Design review of a minibinder against an SCP domain-containing protein from Trichobilharzia regenti

The site on this SCP domain-containing protein from Trichobilharzia regenti poses a mixed chemical problem. It has tryptophans and aliphatic side chains that need nonpolar cover, alongside strands and loops whose backbone and charged groups need polar partners once water is displaced. A minibinder of 67 residues has to meet these needs with a short strand, two helices and the loops around them.

The target sequence is: MQSLLLLSFCLSSLYISLQSVNSQPSSPELQNLQKLHNDYRHKVMNCELENQPPAKYLPDLQWDNDLAYHAQLLADECVFRHNDVELPQYKYVGQNIAIYPTVEKAVAAWFDEYKEYDYNTQYCYGVCGHYTQMVWQNTTHVGCGLRNCTQRLGYQGISVICNYGEGGNWGGQYPYETKPRSECGKPSTPVRTTTPKPTVTTTRKPTATPSRKPSAPAKTPKPNWATIISTWNQYANANRLQGTVTQTCVCVN

The starting binder sequence is: MSKDAIIFDYDTDKLKNEEEVRKFLAIMLEAILSLHGDDIDDATDEEKEEALEKMYQKYVKVKKENE

Structure prediction before any mutation:
Amino acid sequence: MQSLLLLSFCLSSLYISLQSVNSQPSSPELQNLQKLHNDYRHKVMNCELENQPPAKYLPDLQWDNDLAYHAQLLADECVFRHNDVELPQYKYVGQNIAIYPTVEKAVAAWFDEYKEYDYNTQYCYGVCGHYTQMVWQNTTHVGCGLRNCTQRLGYQGISVICNYGEGGNWGGQYPYETKPRSECGKPSTPVRTTTPKPTVTTTRKPTATPSRKPSAPAKTPKPNWATIISTWNQYANANRLQGTVTQTCVCVN
Amino acid sequence: MSKDAIIFDYDTDKLKNEEEVRKFLAIMLEAILSLHGDDIDDATDEEKEEALEKMYQKYVKVKKENE
Repeated sequence: MQSLLLLSFCLSSLYISLQSVNSQPSSPELQNLQKLHNDYRHKVMNCELENQPPAKYLPDLQWDNDLAYHAQLLADECVFRHNDVELPQYKYVGQNIAIYPTVEKAVAAWFDEYKEYDYNTQYCYGVCGHYTQMVWQNTTHVGCGLRNCTQRLGYQGISVICNYGEGGNWGGQYPYETKPRSECGKPSTPVRTTTPKPTVTTTRKPTATPSRKPSAPAKTPKPNWATIISTWNQYANANRLQGTVTQTCVCVN
Repeated sequence: MSKDAIIFDYDTDKLKNEEEVRKFLAIMLEAILSLHGDDIDDATDEEKEEALEKMYQKYVKVKKENE
């Protein structure tokens, strides 16, 4: 039964024209992941972020089915860990991972890290690597996988894994070229434009730390601090505060 | 209560000193608040600092127990 479900999930697509080309997402939810990435890249290019310089040029990410295939294999595990993806078309594959109640909340949480990123100094007040990967100019392709892990985890969680090629977040490099705000509302100048810059492999790949926060609704009663601290204590005891990947989570009763 | 889960990818080896630990705990506090339907911006600075200090004390205790 599990094998048949996995086979059916991976192979079945009523909307794919039985093509073997890695050019488009296999489901509406995966299409939405690509679209969300590109909508956010447009926001940066269209001067919609107050505290980030606008990008001069951020092309849409194209879909790569090889990136997506490996993302789906990891998503199906319902674990919170990175893996190394090696594909001959890329020198380095970047990766964003999350387990969240919805896909939109996961991607928003990755992008909202821009609020903690100082572009000029490259300093991050927390975790910024999911954001910087999403807006990495030299990344050309994305491929994602999704798995509803609620039954396995015991709480509502969708595993969202996105792989990027070429991967970004190289130390000392900026995510994108900027333009002055005086150019907001103008098309980019395309002269001798972009050649996608080859990504140089370094000995260190920046690893984005996990996404933090979905936005809460407007005004509510003050937090129950005893419960908040108890949640932390349960997490710390269970996790033992070790390892390079946070497992989690918190079942709050 | 348990309608959201927040999972992180972080490198605990980056937590080499108190400053890095406190940055991590600030992220964790915001995540835990969100899990309970709360927003960090609805807490006063004093409430946040008190919570973060309690979280830090628990962090140190667990780390010592791992030695």

Binding has not been measured, and every structure and outcome described here is a computed prediction.

In the starting model, the binder's two helices lie against the target helix that carries W225, I228 and W232, while binder I7 rests on target C249. Each variant is compared with the parent sequence, meaning the best design up to that point. Replacements always refer to the binder.

With D4→Y and F8→H, predicted affinity is essentially unchanged. Binder D4, in the N-terminal loop, only grazes target V250, and the tyrosine settles against target C251. On the binder strand, histidine at position 8 has the same marginal contact with target V245 and T246 as phenylalanine. The binder shifts, gaining a hydrogen bond from its D13 to the backbone of target G243 and losing the contact of its L35 with target V250. These small changes may cancel, and the starting design remains the parent sequence.

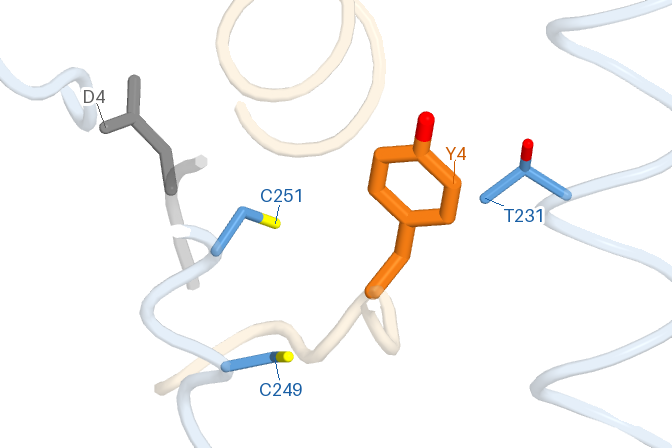
D4→Y near target T231, C249 and C251, with the old binder laid onto the new pose, the old side chain in gray, the new one in orange and target residues in blue. These views use one predicted model apiece and draw its polar contacts as dashes; the text follows the consensus of the predictions, so the two can differ.

Predicted affinity rises with S2→P, A5→P and I7→M. The pose changes, and position 7 leaves target C249 to form backbone hydrogen bonds with target I97 and I99, as neighboring strands do in a sheet. The flexible methionine side chain lies among target A98, A109, W110, H130 and Q247. Binder A5 only brushes target I99, whereas P5 sits against target V127 and makes a backbone hydrogen bond to H130. Position 2 has no lasting contact in either model. Proline may stiffen the approach to the strand and help it pair, but the three effects cannot be separated. All three replacements are carried forward.

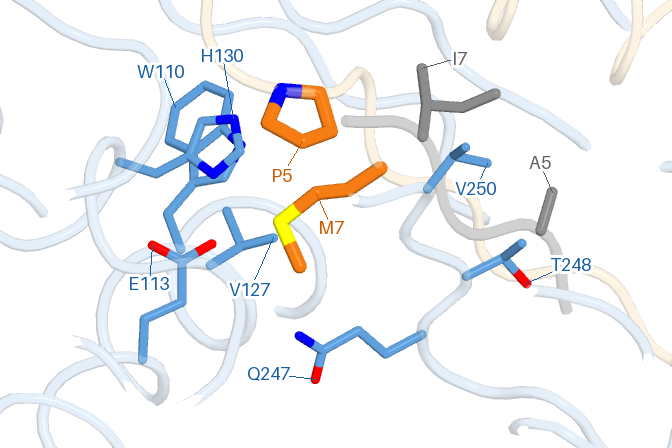
I7→M and A5→P, with target W110, E113, V127, H130 and Q247.

The variant carrying L29→I and D38→M is strongly disfavored by the calculation. In the parent sequence, L29 of the first helix lightly touches target W225 and I228, and loop residue D38 lies against target P223. The variant has no reliable bound pose, so its contacts cannot explain the result. A β-branched isoleucine may suit the helix less well, or the loop may depend on aspartate for its shape. Neither replacement is kept.

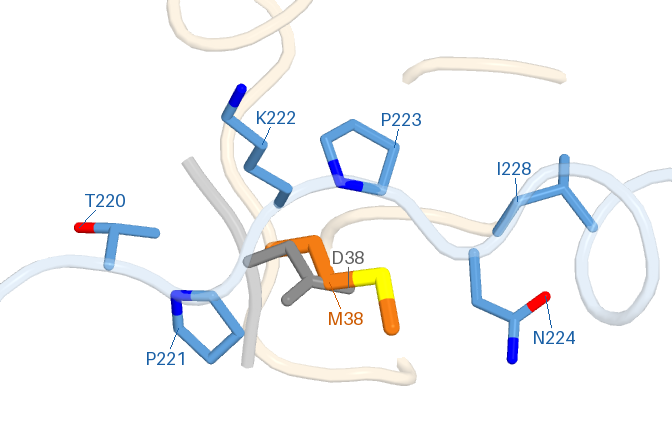
D38→M beside target K222, P223, N224 and I228.

Combining L25→F with E30→K makes predicted affinity fall sharply. Both positions are in the first helix, where L25 touches target W232, and E30 contacts target V79 and F80, hydrogen bonds to the F80 backbone and forms a salt bridge with target R152. The variant cannot be placed with confidence. Lysine would put a positive charge near that arginine, and phenylalanine might crowd the tryptophan, so either could be responsible. The parent sequence stands.

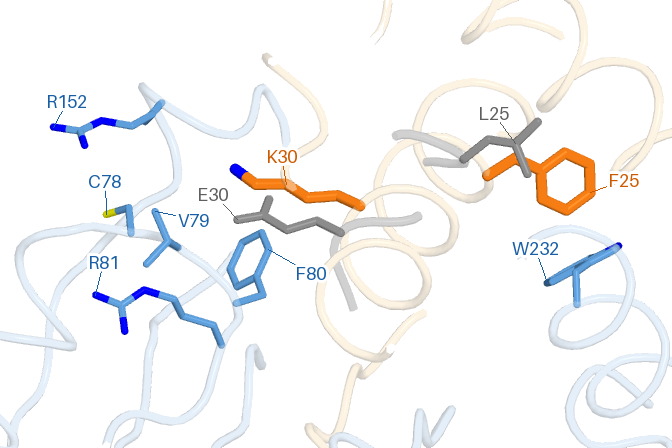
E30→K and L25→F, with target V79, F80, R81, R152 and W232.

M7→W with M55→W is computed to be highly unfavorable. Binder M7 fits among the residues around target A98 and W110, while M55, in the second helix, lies on target W232 and makes a backbone hydrogen bond to it. No dependable complex emerges with the tryptophans. Methionine can bend to fit an irregular space, and a broad, rigid indole plausibly cannot do so at one or both sites. Both methionines stay.

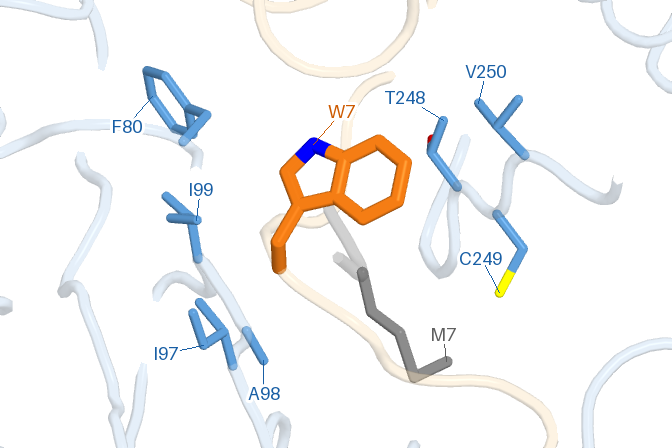
M7→W, with the variant laid onto the earlier design's pose, near target F80, I97, A98, I99 and C249.

For I6→L and D9→F, predicted affinity falls a long way. In the parent sequence, I6 sits just before the strand, against target F80, R81, H82 and I97. Binder D9 pairs its backbone with target I99 and touches Y100, P101 and T246. The variant's pose is too uncertain to show which replacement is at fault, although leucine, branching one carbon farther out, could fit the isoleucine's space poorly. The pair is dropped.

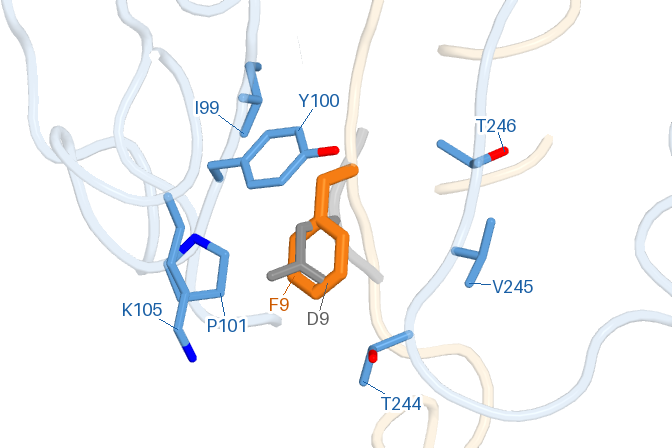
D9→F beside target I99, Y100, P101 and T246.

D9→F paired with L25→I is favored by the calculation. Binder F9 keeps the backbone pairing with target I99 and lies against Y100, P101 and V245, a largely nonpolar surface that should suit a ring better than a carboxylate. Binder I25 covers target W232 as leucine does. Elsewhere, binder S34 gains a hydrogen bond to the backbone of target F80, and binder Y10 loses its backbone pairing with target V245. Phenylalanine is evidently acceptable at position 9, which casts suspicion on I6→L in the preceding variant. F9 and I25 join the parent sequence.

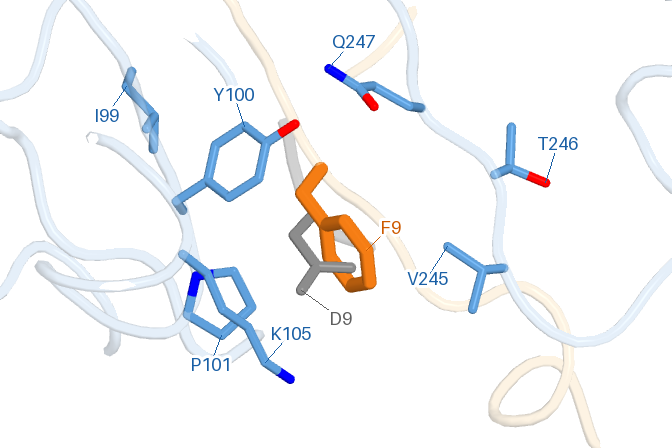
D9→F with target I99, Y100, P101, V245 and Q247.

Predicted affinity rises steeply with D4→R and S34→D. Binder D4 contacts target H82, G129 and H130, whereas R4 lies along H82 and forms a salt bridge with target D84, despite coming near the like charge of target R212. Binder K3 gives up its own contacts with H82 and D84. In the first helix, position 34 moves from target F80 to R81 and H82, hydrogen bonding to both the backbone and side chain of the histidine. Binder E30, D39 and D41 also gain salt bridges to target R81. Better charge matching around this target loop probably explains the gain, and both replacements are kept.

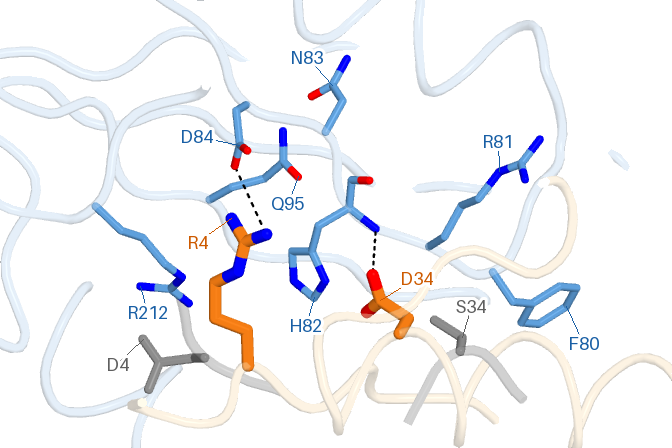
D4→R and S34→D, with target F80, R81, H82, D84 and R212.

The calculation strongly disfavors P5→S with K48→I. Binder P5 rests on target V127 and makes a backbone hydrogen bond to H130, while K48, in the second helix, has no consistent partner on the target. No trustworthy pose is found. Serine may loosen the loop and remove nonpolar contact, but isoleucine at a probably exposed helical position could also disturb the binder itself. The parent sequence is unchanged.

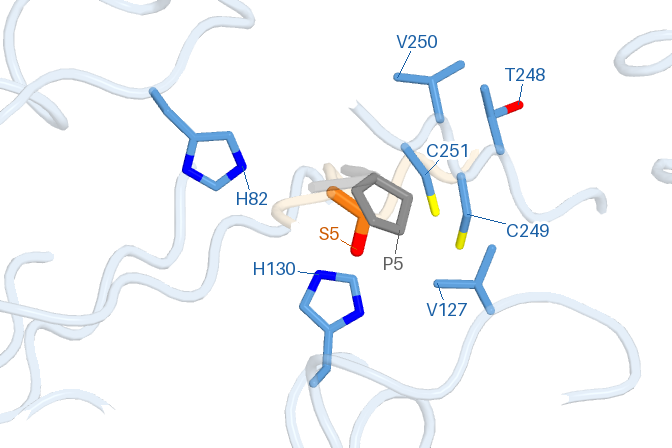
P5→S near target H82, V127, H130 and C249.

Y10→V together with K54→E brings a large fall in predicted affinity. On the binder strand, Y10 lies against target Y155 and, in the current parent sequence, again pairs its backbone with target V245. Binder K54 reaches target I229 from the second helix. Without a credible pose for the variant, the cause is uncertain, though valine may be too short to replace the aromatic contact and glutamate reverses the local charge. Neither is carried forward.

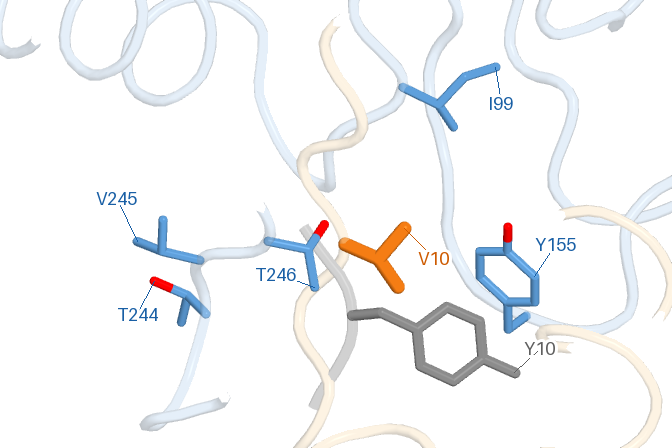
Y10→V with target I99, Y155, V245 and T246.

The combination of D34→E, M55→F and V62→A is computed to be very unfavorable. In the parent sequence, D34 hydrogen bonds to target H82, M55 covers target W232 and V62 touches target A236. The variant's placement is unresolved. Glutamate keeps the charge but may overshoot the hydrogen bonds, phenylalanine is less adaptable than methionine, and alanine offers less nonpolar surface. Any of these could contribute, and all are discarded.

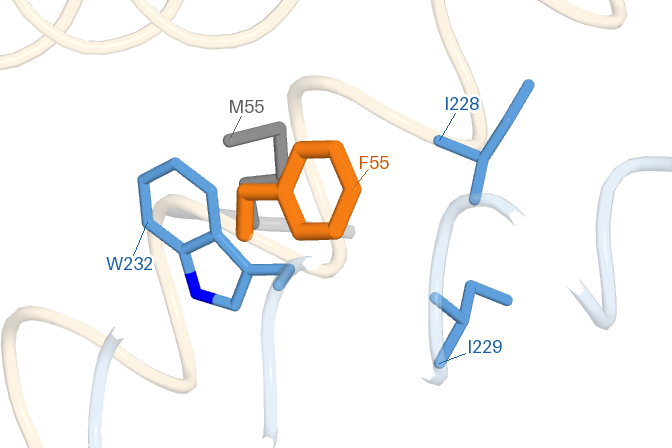
M55→F beside target I228, I229 and W232.

When P5→S is combined with K58→I, predicted affinity falls markedly. Binder S5 hydrogen bonds to target H82 and H130 but lacks the proline's contact with V127. In the second helix, I58 still touches target W232 and N233, but loses the lysine's contact with A236 and its hydrogen bond to N237. Binder P2 finds new partners in target Y92, N169 and W170, while binder I25, E30 and D34 each lose an interaction. Both variants containing S5 fare badly, which suggests that proline matters, although neither isolates it. P5 and K58 are retained.

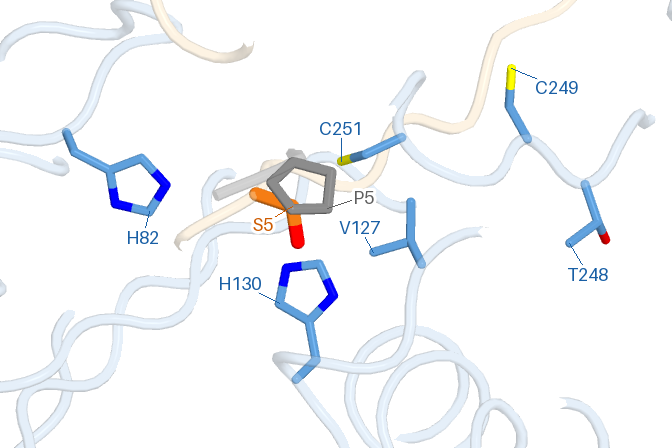
P5→S among target H82, V127, H130, T248 and C251.

I6→L with D38→F is heavily disfavored by the calculation. Binder L6 touches the same target residues as isoleucine, F80, R81, H82 and I97, but the backbone pairing with target T248 is gone. Binder F38 extends its contact from target P223 to K222 and I228. Meanwhile, binder E30 loses its packing against target F80, and binder D34 loses contact with target R81 and the H82 backbone. The added nonpolar contact apparently does not offset the disturbance around that target loop. Each position has now featured in two poor variants, never alone, and the parent sequence stays.

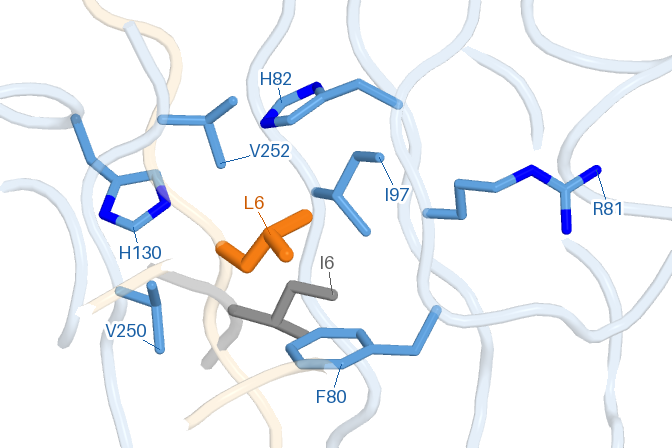
I6→L with target F80, R81, H82 and I97.

The pair D11→P and A43→V is computed to be favorable. Both lie in binder loops. D11 is barely within reach of target G243, whereas P11 rests against target Y155, a common pairing of proline with an aromatic ring. V43 keeps the alanine's contact with target W225 and offers the indole a larger nonpolar surface. Binder F24 gains contact with target L241, while binder T12 loses its hydrogen bond to the backbone of target G243. Better cover of either aromatic residue could account for the gain, and both replacements enter the parent sequence.

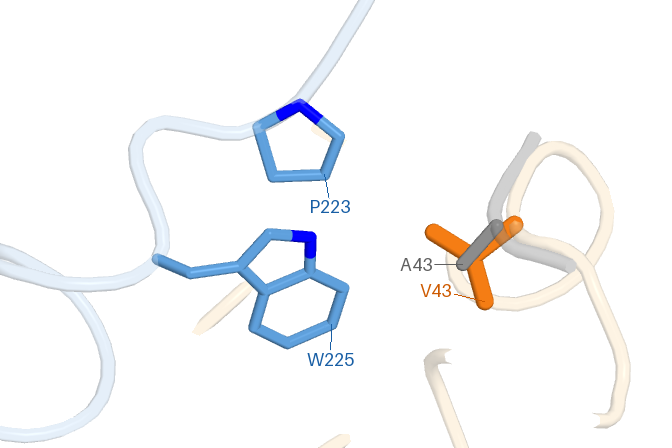
A43→V beside target P223 and W225.

Predicted affinity falls steeply with I27→V, M28→L and K58→L. In the first helix, I27 touches target F80 and M28 spans target W232, Y235 and V250, while K58 lies along the target helix and hydrogen bonds to N237. The model gives no convincing arrangement for the variant. The first two replacements look conservative but shorten side chains that may need their reach, and leucine cannot make the lysine's hydrogen bond. None is kept.

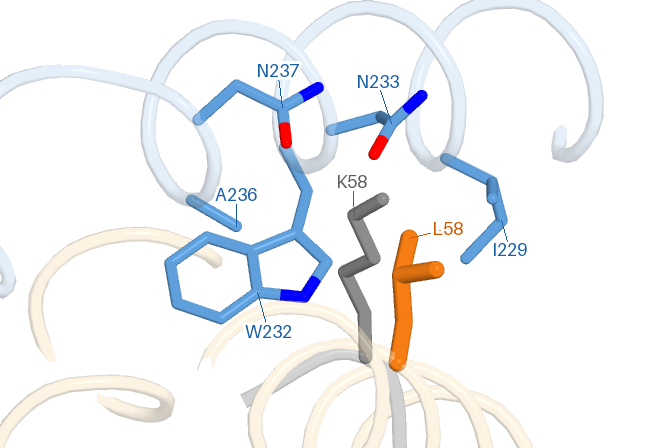
K58→L near target W232, N233, A236 and N237.

F9→M with K54→Q leaves predicted affinity about level. Binder M9 preserves the backbone pairing with target I99 and the contacts with Y100, P101 and Q247, losing only T246. Position 54 now just skims target I229, whether it is lysine or glutamine. It appears that a flexible nonpolar side chain can stand in for the ring at position 9. With no clear gain, the parent sequence is retained.

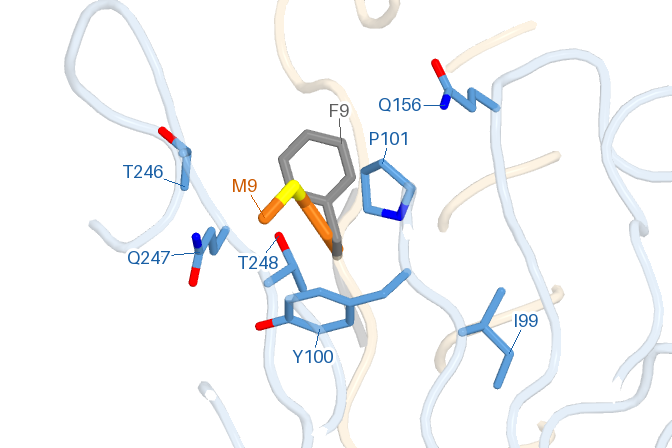
F9→M with target I99, Y100, P101, T246 and Q247.

The best design overall carries S2→P, D4→R, A5→P, I7→M, D9→F, D11→P, L25→I, S34→D and A43→V. Its predicted affinity is far above that of the starting design, and its interface is modelled with confidence.

Its sequence is: MPKRPIMFFYPTDKLKNEEEVRKFIAIMLEAILDLHGDDIDDVTDEEKEEALEKMYQKYVKVKKENE

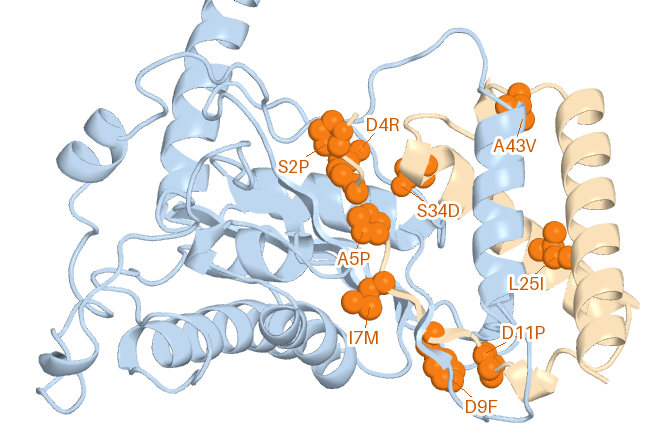
The whole final complex, with the target in pale blue, the binder in pale orange and the side chains that differ from the start as orange spheres.

The predictions favor a binder that pairs a strand with target I97 and I99 through the backbone of positions 7 and 9, and surrounds that pairing with well-fitted nonpolar side chains. These are P5 against target V127, I6 against target F80 and I97, a flexible M7 toward target W110, phenylalanine or methionine at position 9 over target Y100 and P101, and Y10 and P11 on target Y155. Around the target loop from R81 to D84, they favor complementary charge and hydrogen bonding, with binder R4 facing D84, binder D34 engaging H82, and binder E30, D39 and D41 surrounding R81.

On the target helix, the predictions favor nonpolar cover of W225, I228 and W232 by binder F24, I25, M28, I32, L33, V43 and M55. Polar contacts border this patch, joining binder H36, E47 and K58 to target T231, K222 and N237, respectively. The calculation disfavors variants with bulky aromatics at binder positions 7 or 55, lysine at 30, serine at 5, or hydrophobic residues in place of D38 or K58, and even those containing mild-looking replacements such as I6→L, M28→L or D34→E. Because every replacement comes with at least one other, these cautions are firmest for the combinations tried and remain inferences for any single position.